Interviewer: The target is the biotin carboxyl carrier protein subunit of acetyl-CoA carboxylase from Bacillales: MRIISSVSGTVNRLYVKEGQNVALNSIVAIIESMKMEIPIESNSVGKVIQLKVKIGEFVNEGDEIIELEK

The starting minibinder is: SRRRRELRRYREEYRRRLEELKRSGKPLDEKIRELEDIAEDMVDVLEKFGMYEEAEFVSKVMAQFIERVKKTRSPALLEFAIDWALRFLEEHMR

The predicted pose of the binder on its target:
């Protein structure tokens, strides 16, 4: 399962680590775009397999930021 | 400038409507519809002023928030969306 960024911007925060279980609709990241903070929520329940991005990294809309295993 | 003052007048109108909506005891569905209307009006005004990047941004983000509110039926998420829109006014319609 992939969690994607809904906007282009800079990763301002990551609230989860590899190996962590996440709940549906929990906030997993904050993307800063146009000086506004955009929360990214998990679309599923699962364990974080991999963080695809780091804090401070620029991402494009549609880029995978977190990979989950259900 | 006169153009800048007109933009600020729209900002004040939308701030008032958003703050009234936030305080409103209306049913959730009515509040959702009103937020949609306010967001659409904001997009139209931003486009009128040639602020196309800002218009596209607020349109996209507000549509995402509204979709989530409809799916979750969360009054708290609605309030977050209203606060986000208020912050957008302060940041981008100065």
């Amino acid at each position: 399962m992939r969690i994607i960024s809904s906007v282009s911007g800079t990763v301002n925060r990551l609230y989860v680590k590899e190996g962590q279980n996440v709940a549906l609709n929990s906030i997993v990241a904050i993307i800063e775009s146009m000086k506004m903070e955009i929360p990214i929520e998990s679309n599923s329940v699962g364990k974080v397999i991999q963080l695809k991005v780091k804090i401070g990294e620029f991402v494009n809309e549609g880029d995978e930021i977190i990979e989950l295993e259900k | 400038s006169r153009r800048r003052r007109e933009l600020r007048r729209y900002r004040e109108e939308y701030r008032r409507r958003l703050e009234e909506l936030k305080r409103s005891g209306k049913p959730l569905d009515e509040k959702i519809r009103e937020l949609e209307d306010i967001a659409e009006d904001m997009v139209d005004v931003l486009e009128k002023f040639g602020m196309y990047e800002e218009a596209e941004f607020v349109s996209k983000v507000m549509a995402q928030f509204i979709e989530r509110v409809k799916k979750t039926r969360s009054p708290a998420l609605l309030e977050f969306a209203i606060d986000w829109a208020l912050r957008f006014l302060e940041e981008h319609m100065r």

How does it sit?

Designer: All structures and outcomes here are computed predictions, not measurements. Binder helices 3 and 4 lie along the target's stretch from Ser33 to Glu41. The binder's Phe57, Val61 and Trp84 gather around target Ile38, its Phe65 and Phe80 meet Pro39, and its His92 reaches Met34 and Met36. At the edges, binder Lys60, Arg68 and Glu91 form salt bridges with target Glu61, Glu41 and Lys35, respectively.

Interviewer: The first trial changes the binder's Glu54 to Leu, Phe57 to Tyr and Glu91 to Asp. What happens?

Designer: Predicted affinity is far lower, so the start remains the baseline. No reliable binding position emerges. Tyrosine may bring a hydroxyl into the greasy patch around target Met36 and Ile38, and aspartate may fall short of Lys35, but the mutations cannot be judged separately.

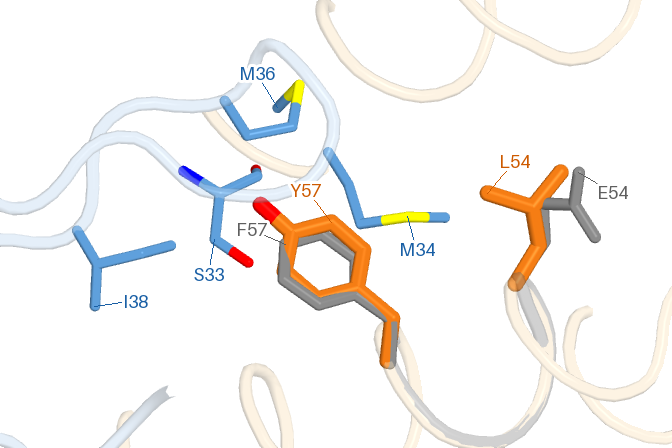
Phe57 to Tyr and Glu54 to Leu, overlaid on the earlier pose near Ser33, Met34, Met36 and Ile38, with old side chains gray, new ones orange and target residues blue. In every panel, a dashed line is a polar contact in that particular model; the text counts only contacts that most of the models share.

Interviewer: What about Lys71 to Arg, in helix 3?

Designer: The modelled interaction gets stronger, and this becomes the baseline. Lysine had no lasting target contact, whereas arginine hydrogen-bonds to Asn25 and forms a salt bridge with Glu41. Its broad, charged tip probably serves both partners at once. Binder Arg68 gives up its own bond to Asn25.

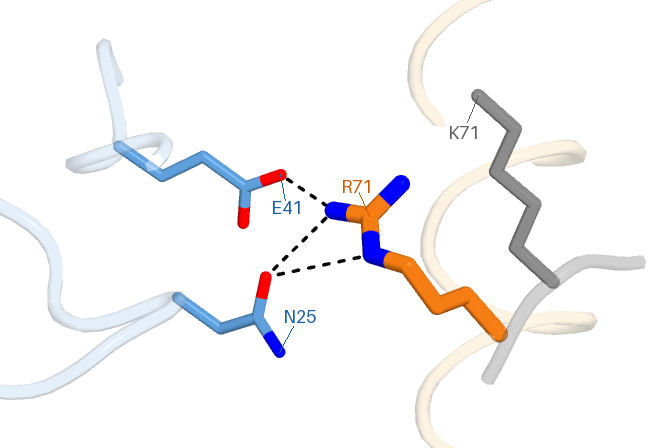
Lys71 to Arg, with target Asn25 and Glu41.

Interviewer: Next, Glu54 to Ala, Lys60 to Gln and Glu91 to Pro?

Designer: Predicted affinity is much lower, and the placement becomes uncertain. Glutamine lacks the charge that paired Lys60 with target Glu61, and proline could distort helix 4. Either may contribute.

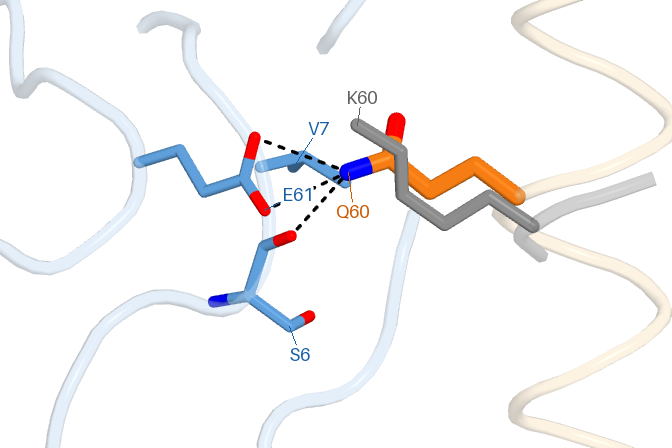
Lys60 to Gln, with target Ser6, Val7 and Glu61.

Interviewer: And Val58 to Leu, Gln64 to Met, Arg71 to Lys and His92 to Phe?

Designer: The modelled interaction gets far weaker. Lys71 only grazes target Asn25 and loses the Glu41 bridge. Phe92 lies against Met34 and Met36 but cannot make histidine's hydrogen bond to the Met34 backbone. Met64 trades a bond to Ser6 for contact with Ile38, while Leu58 stays off the target. The lost polar links plausibly outweigh the added packing.

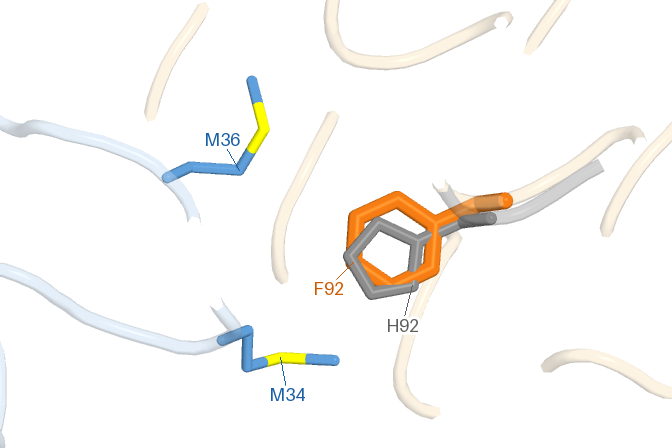
His92 to Phe, with target Met34 and Met36.

Interviewer: How about Arg71 to Asp, Phe80 to Val and Glu91 to Gln?

Designer: Predicted affinity is far lower, with no dependable docking. Aspartate puts a negative charge where arginine paired with target Glu41, and valine offers less surface to Pro39. Both are suspects.

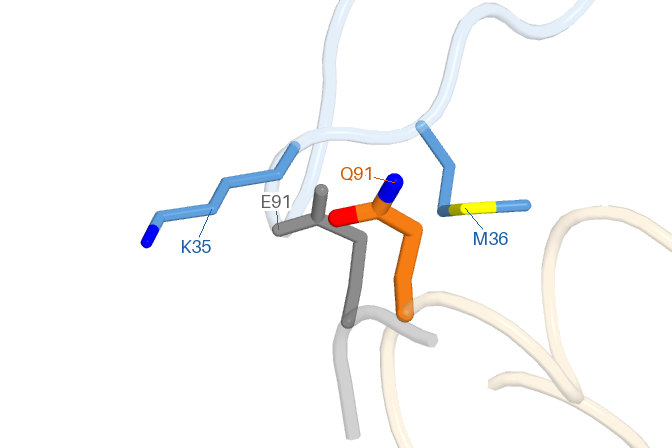
Glu91 to Gln, with target Lys35 and Met36.

Interviewer: Then Glu53 to His, Thr72 to Val and Glu91 to Gly?

Designer: These make the modelled interaction weaker. His53 only brushes target Met34, and Val72 is as marginal at Asn25 as threonine was. Gly91 loses contact with Met36, as does binder Arg87. Uncovering that methionine, or loosening the helix with glycine, could explain it.

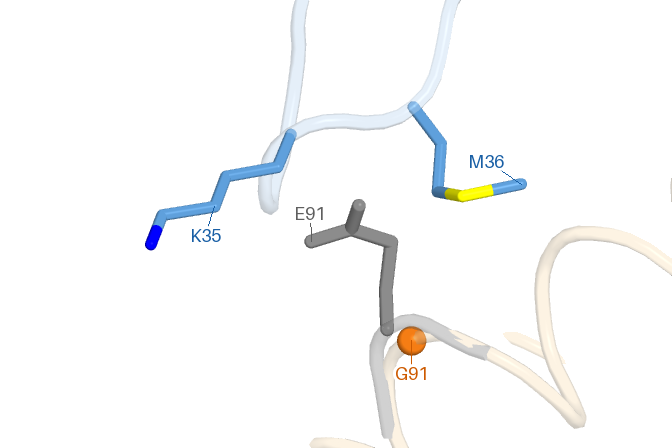
Glu91 to Gly, with target Lys35 and Met36.

Interviewer: What does Glu53 to Gln do alone?

Designer: Predicted affinity is essentially unchanged, and the baseline stays. Contact with target Met34 fades, suggesting that neither this contact nor the charge matters much.

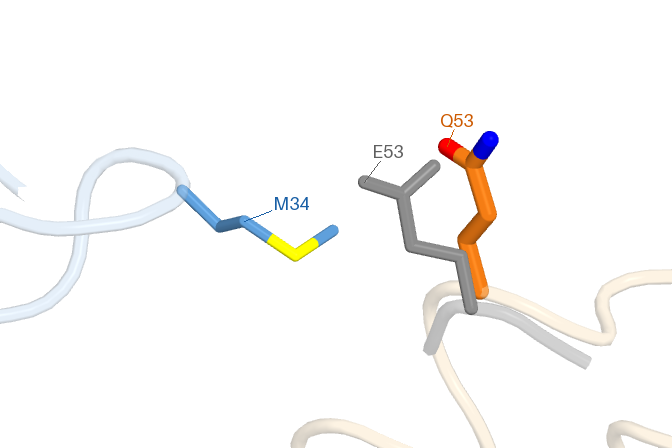
Glu53 to Gln, with target Met34.

Interviewer: And Glu53 to Leu, Arg71 to Ser, Arg87 to Glu and Phe88 to Trp?

Designer: The modelled interaction gets much weaker, leaving no trustworthy arrangement. Serine is probably too short to span target Asn25 and Glu41. The mutations at 87 and 88 also alter charge and bulk beside Met36, so the cause is unresolved.

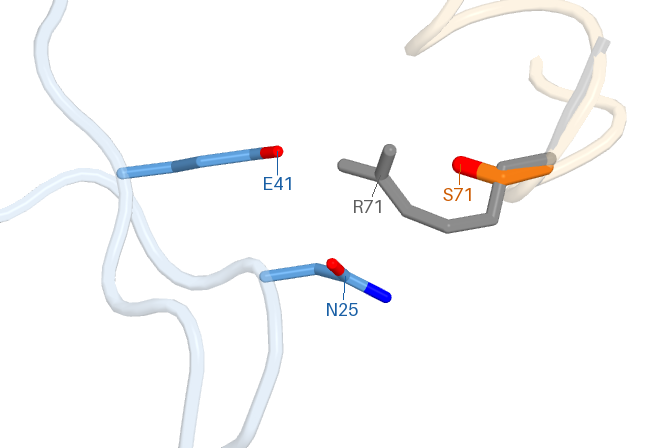
Arg71 to Ser, overlaid on the earlier pose, with target Asn25 and Glu41.

Interviewer: What about Arg33 to Lys, in helix 2?

Designer: Predicted affinity holds about level, so it is not kept. Neither side chain engages the target, and the charge is preserved.

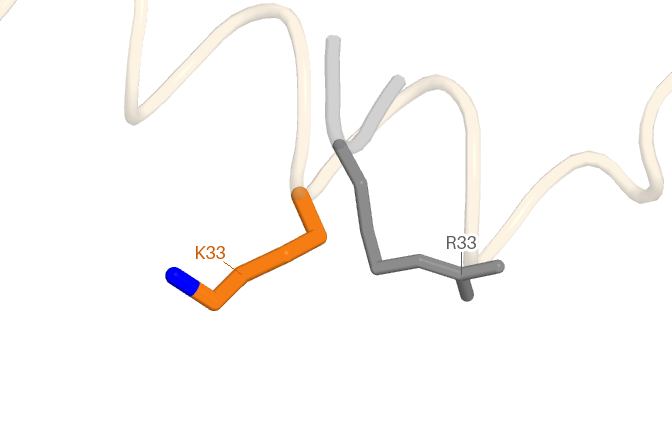
Arg33 to Lys, with no target residue near enough to draw.

Interviewer: Next, Glu53 to Arg, Arg71 to Asn, Trp84 to Leu and Arg87 to Phe?

Designer: Far lower predicted affinity follows, and the binder finds no convincing position. Trp84 covered target Met36 and Ile38 while hydrogen-bonding to the Glu37 backbone. Leucine is smaller and its side chain cannot donate that bond. Arg71's salt bridge is forfeited too, so the blame may be shared.

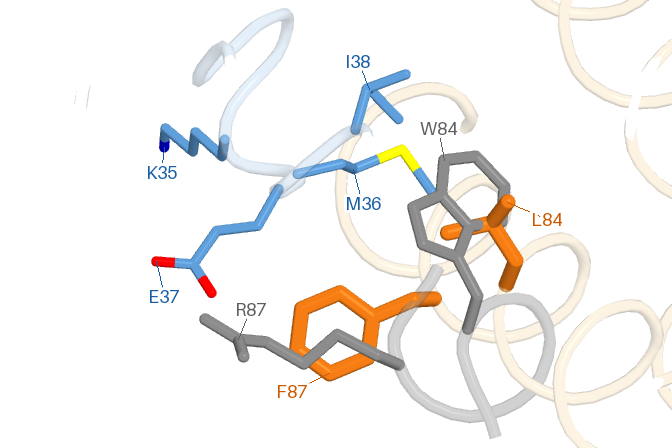
Trp84 to Leu and Arg87 to Phe, with target Lys35, Met36, Glu37 and Ile38.

Interviewer: And Phe80 to Gly, in helix 4?

Designer: The modelled interaction gets weaker. The ring's contact with target Pro39 disappears, and a new one between binder Arg68 and target Ile27 does not compensate. Glycine probably leaves a gap and may destabilize the helix.

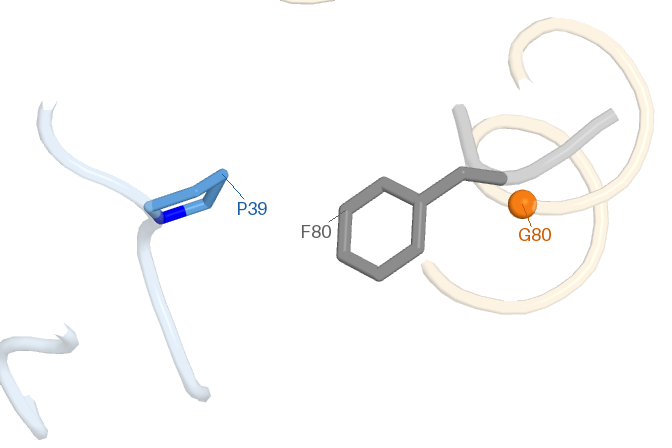
Phe80 to Gly, with target Pro39.

Interviewer: How do Gln64 to Met, Arg68 to Met and Leu77 to Lys fare?

Designer: Predicted affinity is higher, and all three enter the baseline. Lys77 forms a salt bridge with target Glu41, where leucine made no lasting contact. Met68 still rests against Glu41 but surrenders arginine's bridge and its bond to the Pro39 backbone. Met64 touches Ser6 without hydrogen-bonding, and binder Glu54 leaves Met34. Supplying the charge from helix 4 may suit Glu41 better, though no mutation is isolated.

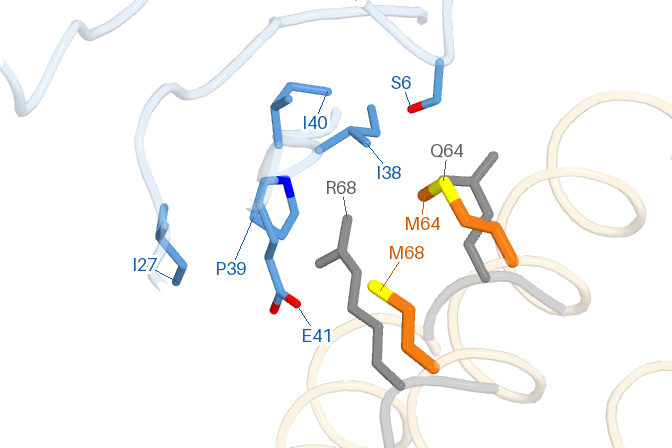
Arg68 to Met and Gln64 to Met, with target Ser6, Ile27, Ile38, Pro39, Ile40 and Glu41.

Interviewer: What about Phe80 to Leu?

Designer: There is little change in predicted affinity, so phenylalanine stays. Leucine only skims target Ile27 and Pro39, but binder Glu54, Met64 and Arg71 pick up contacts with Met34, Ile38 and Glu41, respectively. Set beside glycine, this suggests that position 80 needs hydrophobic bulk, though not necessarily a ring.

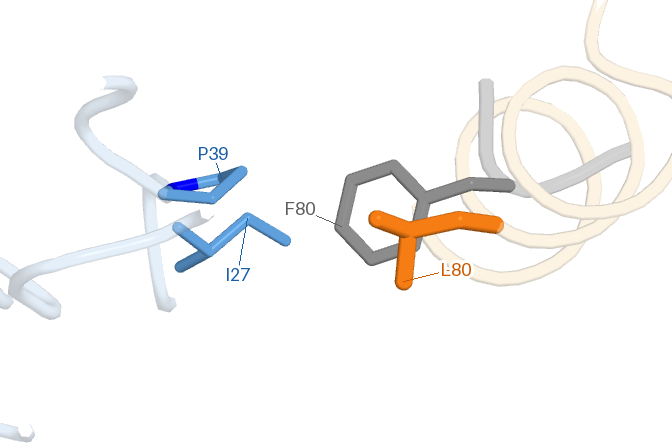
Phe80 to Leu, with target Ile27 and Pro39.

Interviewer: Then Glu6 to Arg, Val61 to Ile, Phe65 to Leu and Thr72 to Ser?

Designer: The modelled interaction gets stronger, making this the baseline. Ile61 and Leu65 keep their predecessors' contacts with target Ile38 and Pro39, and binder Met64 and Met68 now join them there. Lys60 gains a bond to the target's Ser6 backbone, while Glu91 loses Lys35. Arg6 and Ser72 stay clear of the target. A snugger hydrophobic fit is a plausible reason.

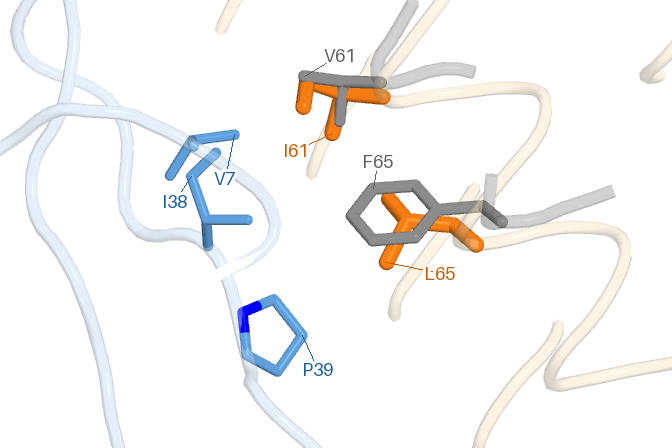
Val61 to Ile and Phe65 to Leu, with target Val7, Ile38 and Pro39.

Interviewer: And Lys60 to Leu, Arg71 to Lys and Phe88 to Ile?

Designer: Predicted affinity is much lower, and the docking becomes unreliable. Leucine cannot reproduce Lys60's bonds to target Ser6 and Glu61. Lysine at 71 engaged poorly before, and isoleucine may cover Met36 less well. Both ends of the interface could be loosening together.

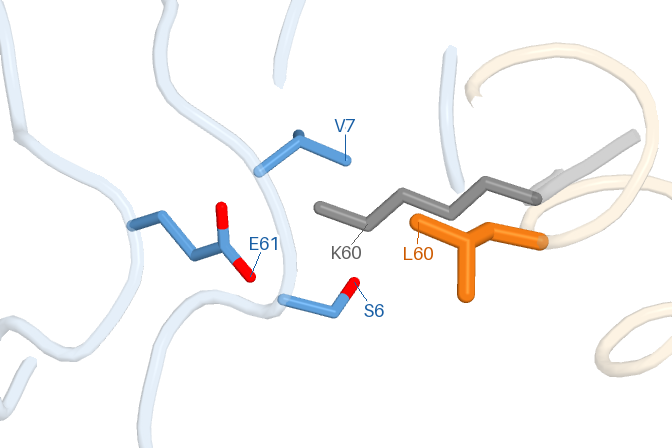
Lys60 to Leu, with target Ser6, Val7 and Glu61.

Interviewer: What does Phe57 to Met do alone?

Designer: It makes the modelled interaction far weaker. Methionine still meets target Ser33, Met34 and Met36 but misses Ile38. Binder Arg71 also loses its bond to Asn25, although Glu54 regains Met34. The rigid ring seems to fill this site in a way a flexible chain cannot.

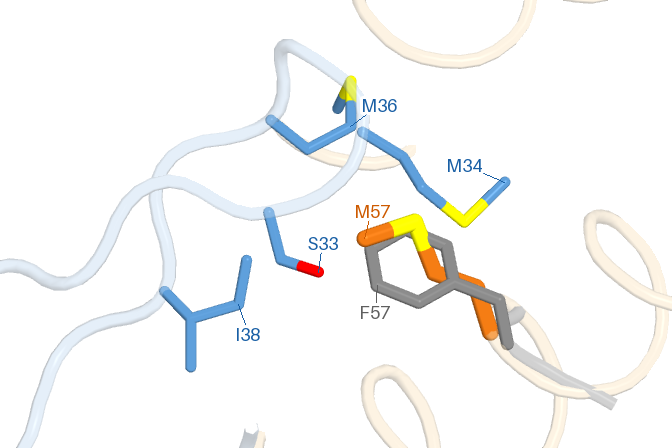
Phe57 to Met, with target Ser33, Met34, Met36 and Ile38.

Interviewer: How about Arg16 to Glu, Glu47 to Lys, Val69 to Ile and Glu91 to Val?

Designer: Predicted affinity stays about the same, and none is kept. Only Val91 engages the target, touching Lys35 as well as Met36. Position 91 therefore appears not to need an acid.

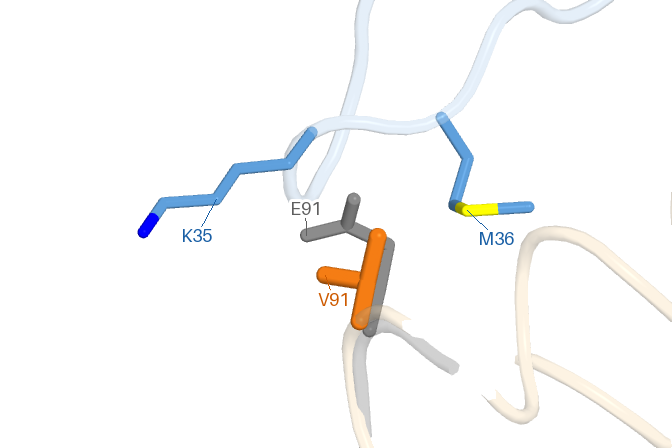
Glu91 to Val, with target Lys35 and Met36.

Interviewer: And Met64 to Phe, Arg71 to Gln, Trp84 to Phe and His92 to Phe?

Designer: The modelled interaction gets much weaker, with no credible placement. Phenylalanines at 84 and 92 cannot make the hydrogen bonds to the target's Glu37 and Met34 backbone, and Gln71 has no charge for Glu41. Phe64 might also crowd Ile38. Their separate effects are unknown.

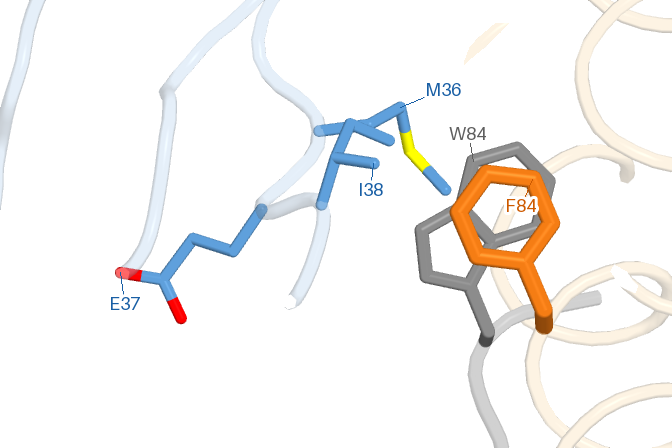
Trp84 to Phe, with target Met36, Glu37 and Ile38.

Interviewer: Which design is best overall?

Designer: The one combining Glu6 to Arg, Val61 to Ile, Gln64 to Met, Phe65 to Leu, Arg68 to Met, Lys71 to Arg, Thr72 to Ser and Leu77 to Lys. Its modelled interface is confident, and its predicted affinity is far higher than the start's.

Its sequence is: SRRRRRLRRYREEYRRRLEELKRSGKPLDEKIRELEDIAEDMVDVLEKFGMYEEAEFVSKIMAMLIEMVKRSRSPAKLEFAIDWALRFLEEHMR

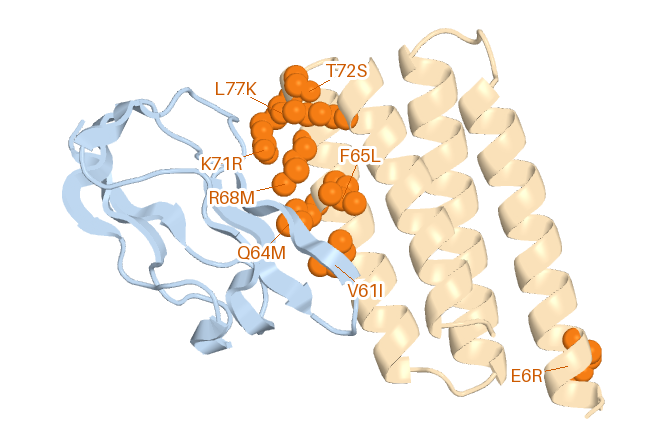
The whole final complex, with the target pale blue, the binder pale orange and side chains differing from the start as orange spheres.

Interviewer: What does this target want from a binder?

Designer: The predictions favor a close hydrophobic fit over target Met34, Met36, Ile38 and Pro39. On the binder, that means phenylalanine at 57, aliphatic side chains at 61, 64, 65 and 68, and phenylalanine or leucine at 80. They also favor Trp84 and His92, whose rings both pack and hydrogen-bond to the target's backbone.

At the edges, they favor positive charge: Arg71 and Lys77 facing target Asn25 and Glu41, and Lys60 facing Ser6 and Glu61. Single mutations support Phe57, Arg71 and bulk at 80, while the rest is inferred from combinations and contacts. Positions 53 and 91 tolerate some change. The predictions argue against glycine at 80, replacing Phe57 or Arg71, and trading away the backbone hydrogen bonds for purely greasy side chains.